Side-chain choices for a nanobody against Orientia tsutsugamushi TPR repeat-containing protein 08

This site on TPR repeat-containing protein 08 from Orientia tsutsugamushi mixes hydrophobic side chains with lysines and glutamates on a mostly helical surface. A binder has to cover the greasy parts without leaving the neighbouring charges stripped of water and unpaired.

The target sequence is: MLPLILISRIKYKPDLAEAYMNKGNVLNELGQHQEAIKKFNLAIKYKPGLIAPYIRDILKKLEMQ

The starting nanobody is: EVQLVESGGGVVQPGGSLRLSCAASGFTFSSYWLYWYRQAAGIERELIASIADDGDIWVVKSVKGRFTISRDNSENTMYLQMNSLRAEDTGLYYCATRRAFTIGRSSKRHWGQGTLVTVSS

The predicted pose of the binder on its target:
């Protein structure tokens, strides 16, 4: 995807699941709950068994309100 | 031994500007996400701005267009430029930091002690 030179400048980024978790956490704390849910669902999509335990309680609370 | 020290708070008239700084030490600054929170009297501490390790920025609607968050990894310092200040911006401003989420590792949020911003005539 990225050019080889650009990859070396980016270097050691978290994987997409972790990136989506981080974006979801910020959006949720900012009160943007629907956008946060979208990011959390993307994180689950990439690593469902590994991500679900971290966000189960968050999604439960957001869906209750 | 993560340390965060805020500075730049003060008293300013409505419409004025302030620049807050958060000097950091004790961790690999470039790998951490950084946050500005504020706390007005009688209100819970609220997140107002965030900047990711890769530079992505988020702000709340009430300060969008007025406040700008930035980071300088070479100086281990985060900034909050506050323009067009209003009375409701009065409060204690905290910087905070947290390692980016990593599967299998929990991380604790670390806080500064706060710097007071008072917007009054």
């Amino acid at each position: 995807m990225l050019p080889l030179i650009l990859i070396s400048r980016i270097k050691y980024k978290p994987d997409l699941a972790e990136a989506y978790m981080n974006k979801g956490n910020v959006l949720n704390e900012l009160g943007q709950h629907q956008e946060a849910i979208k990011k959390f669902n993307l994180a689950i999509k990439y690593k469902p068994g590994l991500i679900a335990p971290y966000i189960r309680d968050i999604l439960k609370k957001l869906e209750m309100q | 031994e993560v340390q965060l020290v805020e500075s730049g708070g003060g008293v300013v008239q409505p419409g004025g500007s302030l620049r807050l700084s958060c000097a950091a030490s004790g961790f690999t600054f470039s790998s951490y996400w950084l946050y500005w929170y504020r706390q007005a009297a009688g209100i819970e501490r609220e997140l107002i701005a965030s900047i990711a390790d890769d530079g992505d920025i988020w702000v709340v609607k009430s300060v969008k267009g007025r406040f700008t968050i930035s980071r300088d990894n070479s100086e281990n310092t985060m900034y909050l430029q506050m323009n067009s200040l209003r009375a409701e911006d009065t409060g204690l401003y905290y910087c905070a930091t947290r390692r980016a989420f990593t599967i299998g590792r929990s991380s604790k949020r670390h806080w500064g002690q706060g710097t007071l911003v008072t917007v009054s005539s």

Numbering runs sequentially along each chain and follows no antibody scheme. All structures and binding effects here come from computation, not experiment. Each candidate makes one replacement in the template, meaning the best design so far.

The first candidate is F101R in CDR3. The starting nanobody has no reliable modelled pose, so F101 has no contacts to describe. The result is a predicted loss. The arginine version cannot be placed either, which leaves no structural explanation.

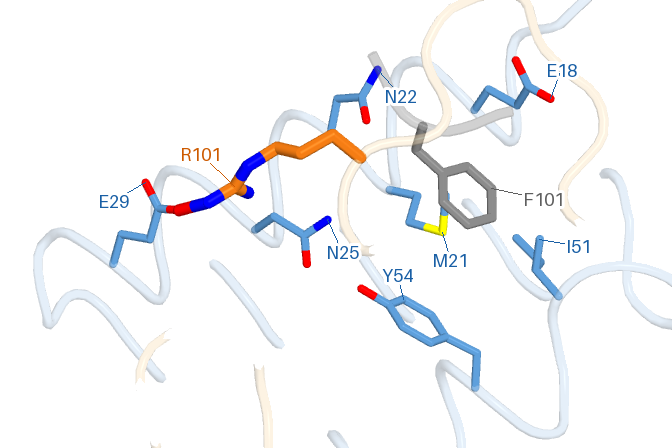
F101R is shown near target M21, N22 and Y54, with the old side chain gray, the new one orange and target residues blue. Each close-up shows one of several predicted models, with close polar atoms joined by dashes; a bond that most other predictions lack is treated as absent in the text.

W33Y changes a CDR1 tryptophan whose contacts are likewise unknown. It brings a predicted gain and becomes the template. The nanobody now takes a defined pose, with Y33 against target N22 and V26. A smaller aromatic ring may fit this helix face better than the bulky indole.

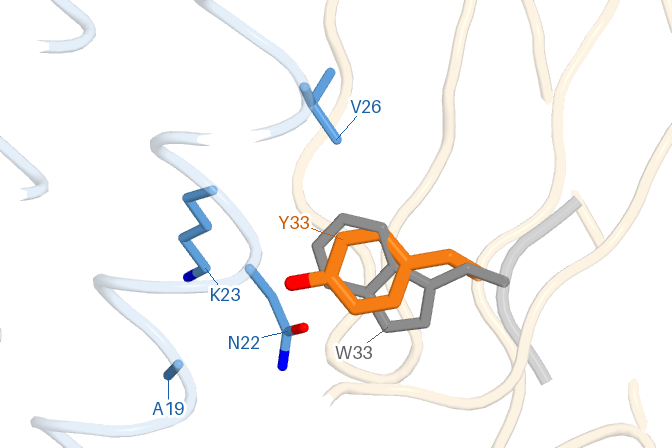
W33Y is shown with target A19, N22, K23 and V26.

I103V shortens a CDR3 residue that contacts target E18, L50, I51 and Y54 and hydrogen-bonds to E18 through its backbone. The prediction is about unchanged, so isoleucine stays. Valine keeps the bond and the E18 and Y54 contacts, suggesting that reaching L50 and I51 adds little.

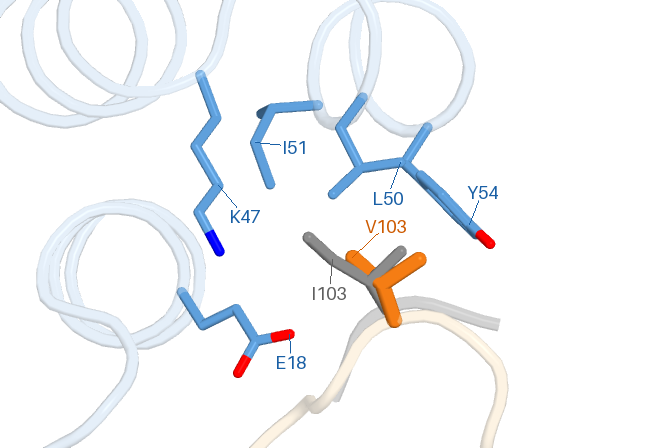
I103V is shown with target E18, L50, I51 and Y54.

Next door, G104S replaces a glycine whose backbone hydrogen-bonds to target Y54. Predicted binding holds level, and glycine is retained. Serine only grazes Y54, while binder A100 picks up target P14, so the two changes may offset each other.

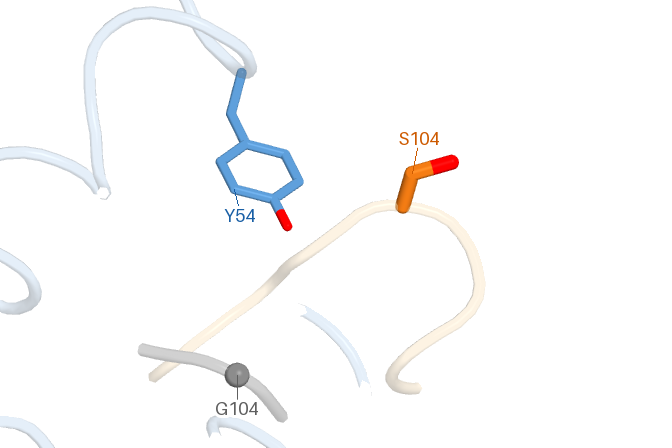
G104S is shown beside target Y54, with the old binder laid onto the new pose.

Y35R swaps a CDR1 tyrosine that just brushes target V26. A large predicted loss follows, and the pose becomes uncertain. So light a contact hardly explains this. The ring may support the nanobody's own binding surface, or a charge may be unwelcome beside valine.

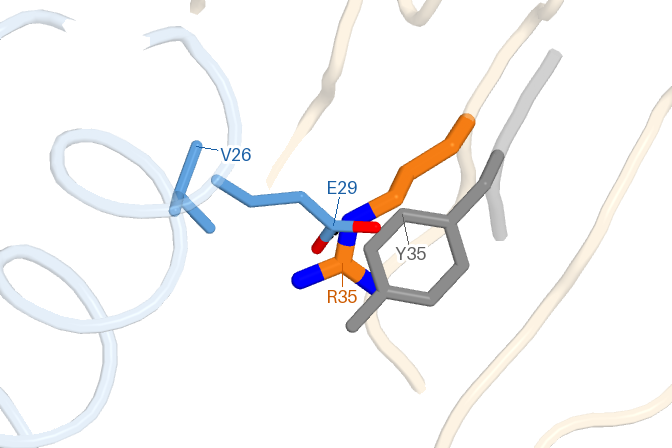
Y35R is shown with target V26 and E29.

In CDR2, W58V removes an indole that lies across target K23, V26, L27 and L30. This gives a predicted loss, with no dependable pose. Valine is hydrophobic too, but probably too short to span that patch.

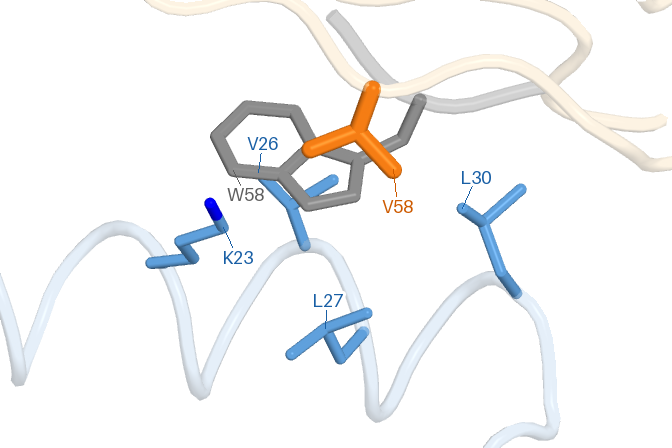
W58V is shown with target K23, V26, L27 and L30.

W58E puts an acid in place of the same ring over target K23, V26, L27 and L30. Neither gain nor loss is predicted, and tryptophan stays. Glutamate touches the same residues and forms a salt bridge with K23, while binder D54 loses its own bridge to that lysine. Its methylenes seem to provide enough reach, and the charge pairing is merely traded.

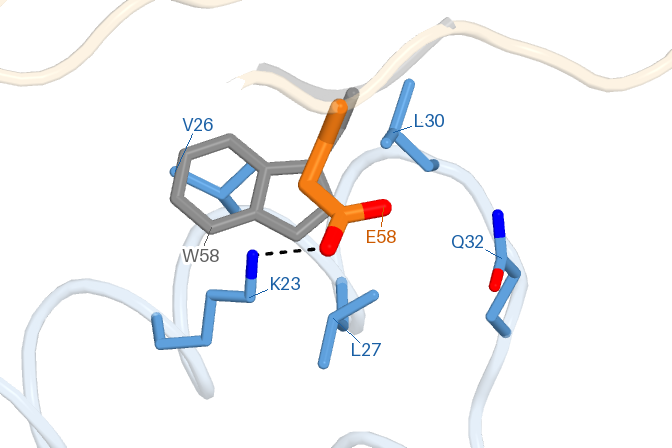
W58E is shown with target K23, V26, L27, L30 and Q32.

Y33D exchanges the ring resting on target N22 and V26 for a short carboxylate. The predicted loss is large, and the nanobody no longer settles into a clear pose. Aspartate likely offers too little surface and is costly to bury against V26.

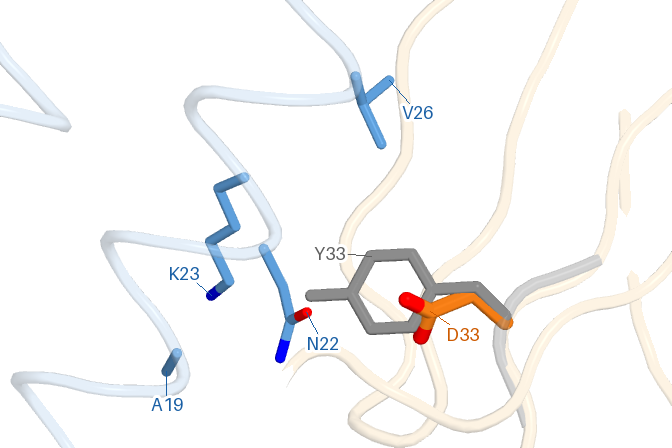
Y33D is shown near target N22 and V26, with the variant laid onto the earlier pose.

S50G deletes a small CDR2 side chain in marginal contact with target V26. It comes out as a predicted loss. Glycine makes no consistent target contact, and its flexibility may also loosen the strand.

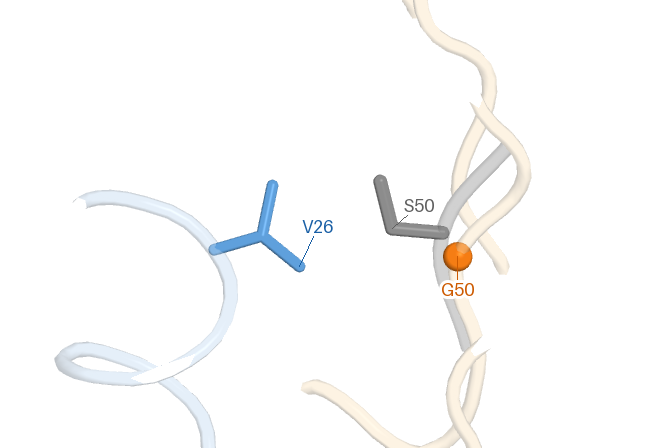
S50G is shown beside target V26.

R109L replaces the CDR3 arginine that forms a salt bridge with target E29. Here the calculation gives a large predicted loss and no trustworthy pose. Leucine cannot pair with a carboxylate, which suggests that this bridge helps to locate the binder.

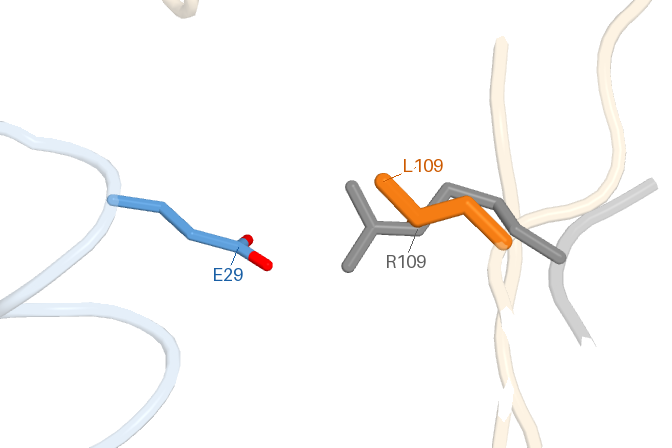
R109L is shown beside target E29.

S31D alters a CDR1 serine with no lasting target contact. The outcome is a predicted gain, and D31 joins Y33 in the template. The aspartate lightly touches target K13, and binder A100 now rests on target P14. Attraction to the lysine plausibly draws this edge of the nanobody toward the target loop.

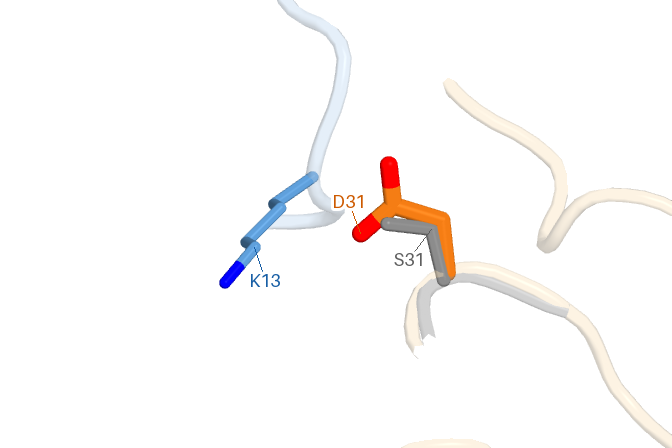
S31D is shown beside target K13, with the old binder laid onto the new pose.

A100P changes that CDR3 alanine lying against target P14. It yields a predicted gain and is carried forward. Proline keeps the P14 contact, and binder D31 now makes a salt bridge with target K13. Because proline restricts the backbone, it may hold CDR3 in a shape that also positions CDR1 well.

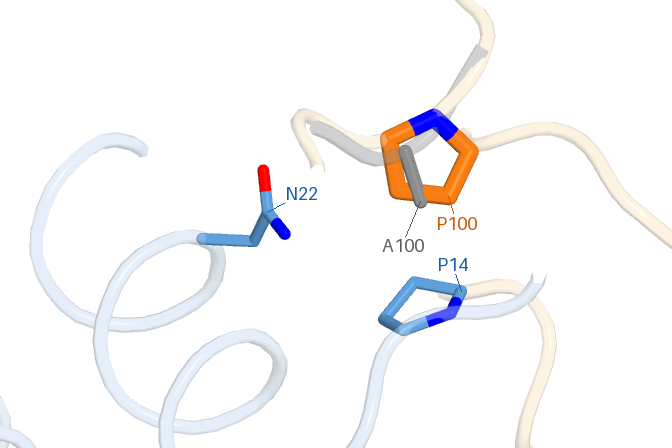
A100P is shown with target P14 and N22.

T102F enlarges a CDR3 residue that sits against target P14 and E18. A predicted loss results. Phenylalanine keeps both contacts and adds target K11, Y12 and K13, but binder R105 comes off Y12. The ring may displace a more useful interaction than any it makes.

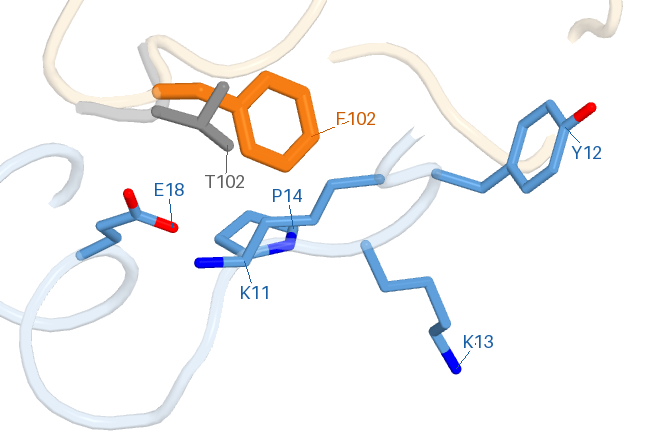
T102F is shown with target K11, Y12, K13, P14 and E18.

W58D returns to the tryptophan covering target K23, V26, L27 and L30, and it registers a predicted loss. Aspartate bridges to K23 and touches V26 but misses both leucines. Binder G104 gains a backbone hydrogen bond to target Y54. However, the bridges from binder D31 and D54 to target K13 and K23 disappear, as does the backbone bond from binder V59 to target Q32. One methylene shorter than glutamate, aspartate apparently cannot cover the patch.

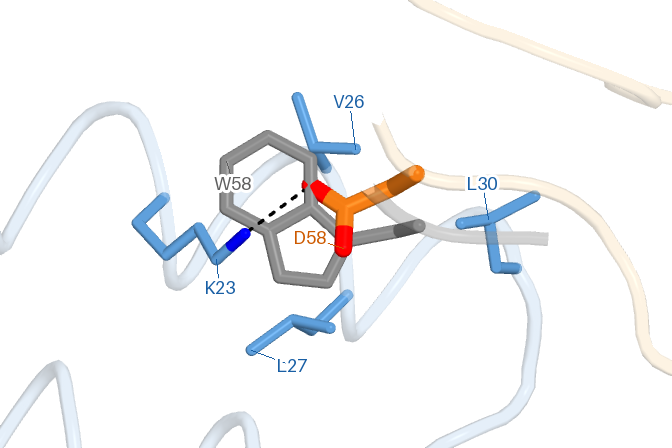
W58D is shown with target K23, V26, L27 and L30.

W58Y offers a different aromatic in place of the indole on target K23, V26, L27 and L30. The prediction is essentially a tie, leaving the template alone. Tyrosine gives up only L30, so a single ring appears to cover enough.

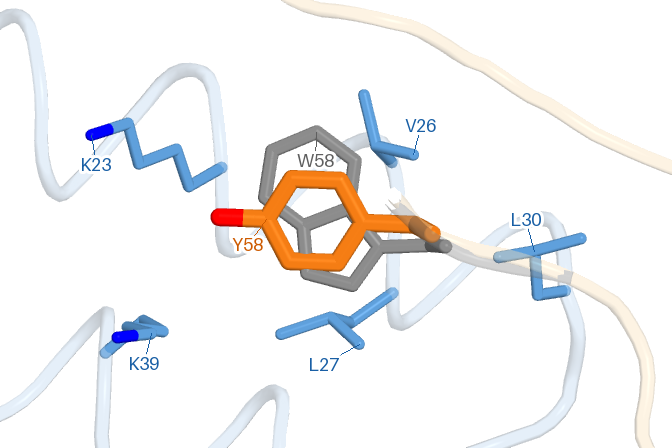
W58Y is shown with target K23, V26, L27, L30 and K39.

W58T trades the tryptophan on that same patch for a small, branched alcohol. This produces a large predicted loss. Threonine hydrogen-bonds to target K23 and touches V26 and L30, and binder S50 closes onto V26. Meanwhile binder D31 and D54 lose their salt bridges, and binder R105 leaves target Y12. A short side chain here may shift the whole nanobody, disturbing distant contacts.

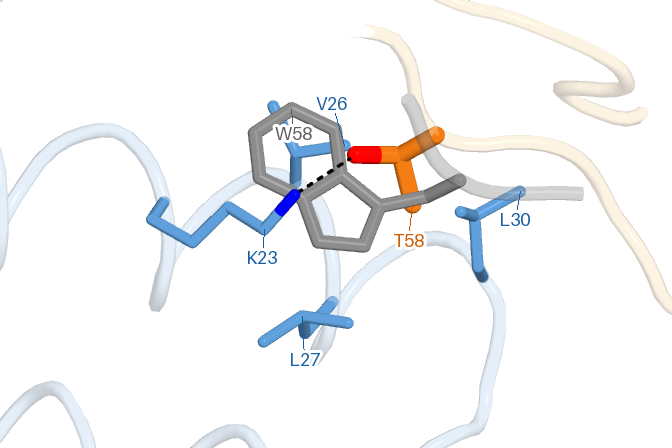
W58T is shown with target K23, V26, L27 and L30.

I103L moves the branch point of the side chain touching target E18, L50, I51 and Y54. No real change is predicted, and isoleucine remains. Leucine preserves those contacts and the backbone bond to E18, so exact aliphatic shape seems unimportant here.

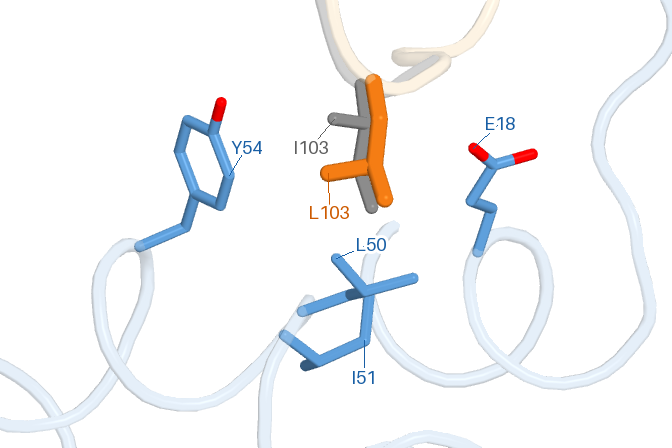
I103L is shown with target E18, L50, I51 and Y54.

V59N replaces a CDR2 valine whose backbone hydrogen-bonds to target Q32. The candidate is predicted to be on a par with the template and is not adopted. Asparagine keeps the bond, presumably because a main-chain interaction asks little of the side chain.

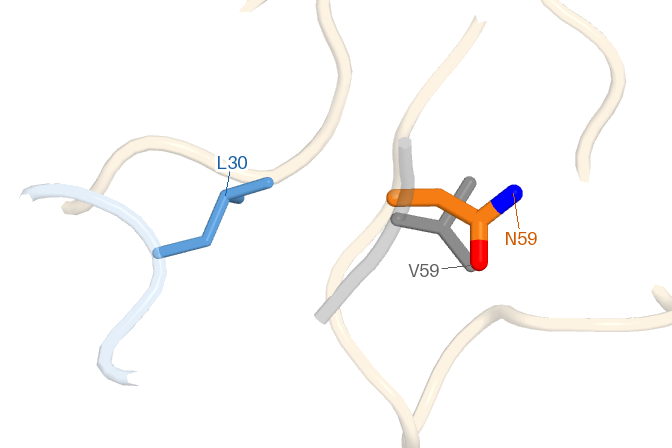
V59N is shown beside target L30.

The best design overall carries W33Y, S31D and A100P. It shows a large predicted gain over the start, although its modelled interface is only moderately certain.

Its sequence is: EVQLVESGGGVVQPGGSLRLSCAASGFTFSDYYLYWYRQAAGIERELIASIADDGDIWVVKSVKGRFTISRDNSENTMYLQMNSLRAEDTGLYYCATRRPFTIGRSSKRHWGQGTLVTVSS

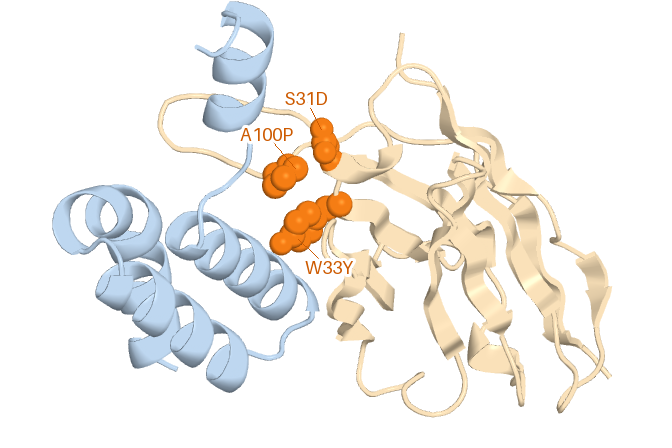
The whole final complex is shown with the target pale blue, the binder pale orange and the side chains from W33Y, S31D and A100P as orange spheres.

Against this target, the predictions favor broad coverage of the helix around target V26. Binder position 33 does best with tyrosine among the residues tried. Binder position 58 seems to need reach: tyrosine and glutamate each roughly match tryptophan, while valine, aspartate and threonine fall short.

Around that patch they favor complementary charges, with binder D31 facing target K13, binder D54 and D56 facing target K23, and binder R109 facing target E29. The nanobody's framework adds Y37 against target E29 and L47 against target E29 and L30, though these two, like D54 and D56, are never varied.

In CDR3 they favor proline at 100 against target P14, phenylalanine at 101 against target M21 and Y54, and an aliphatic residue at 103 with its backbone bonded to target E18. The replacements to avoid in the binder are short side chains at 58, aspartate at 33, arginine at 35 or 101, glycine at 50, a bulky ring at 102 and leucine in place of the charge at 109.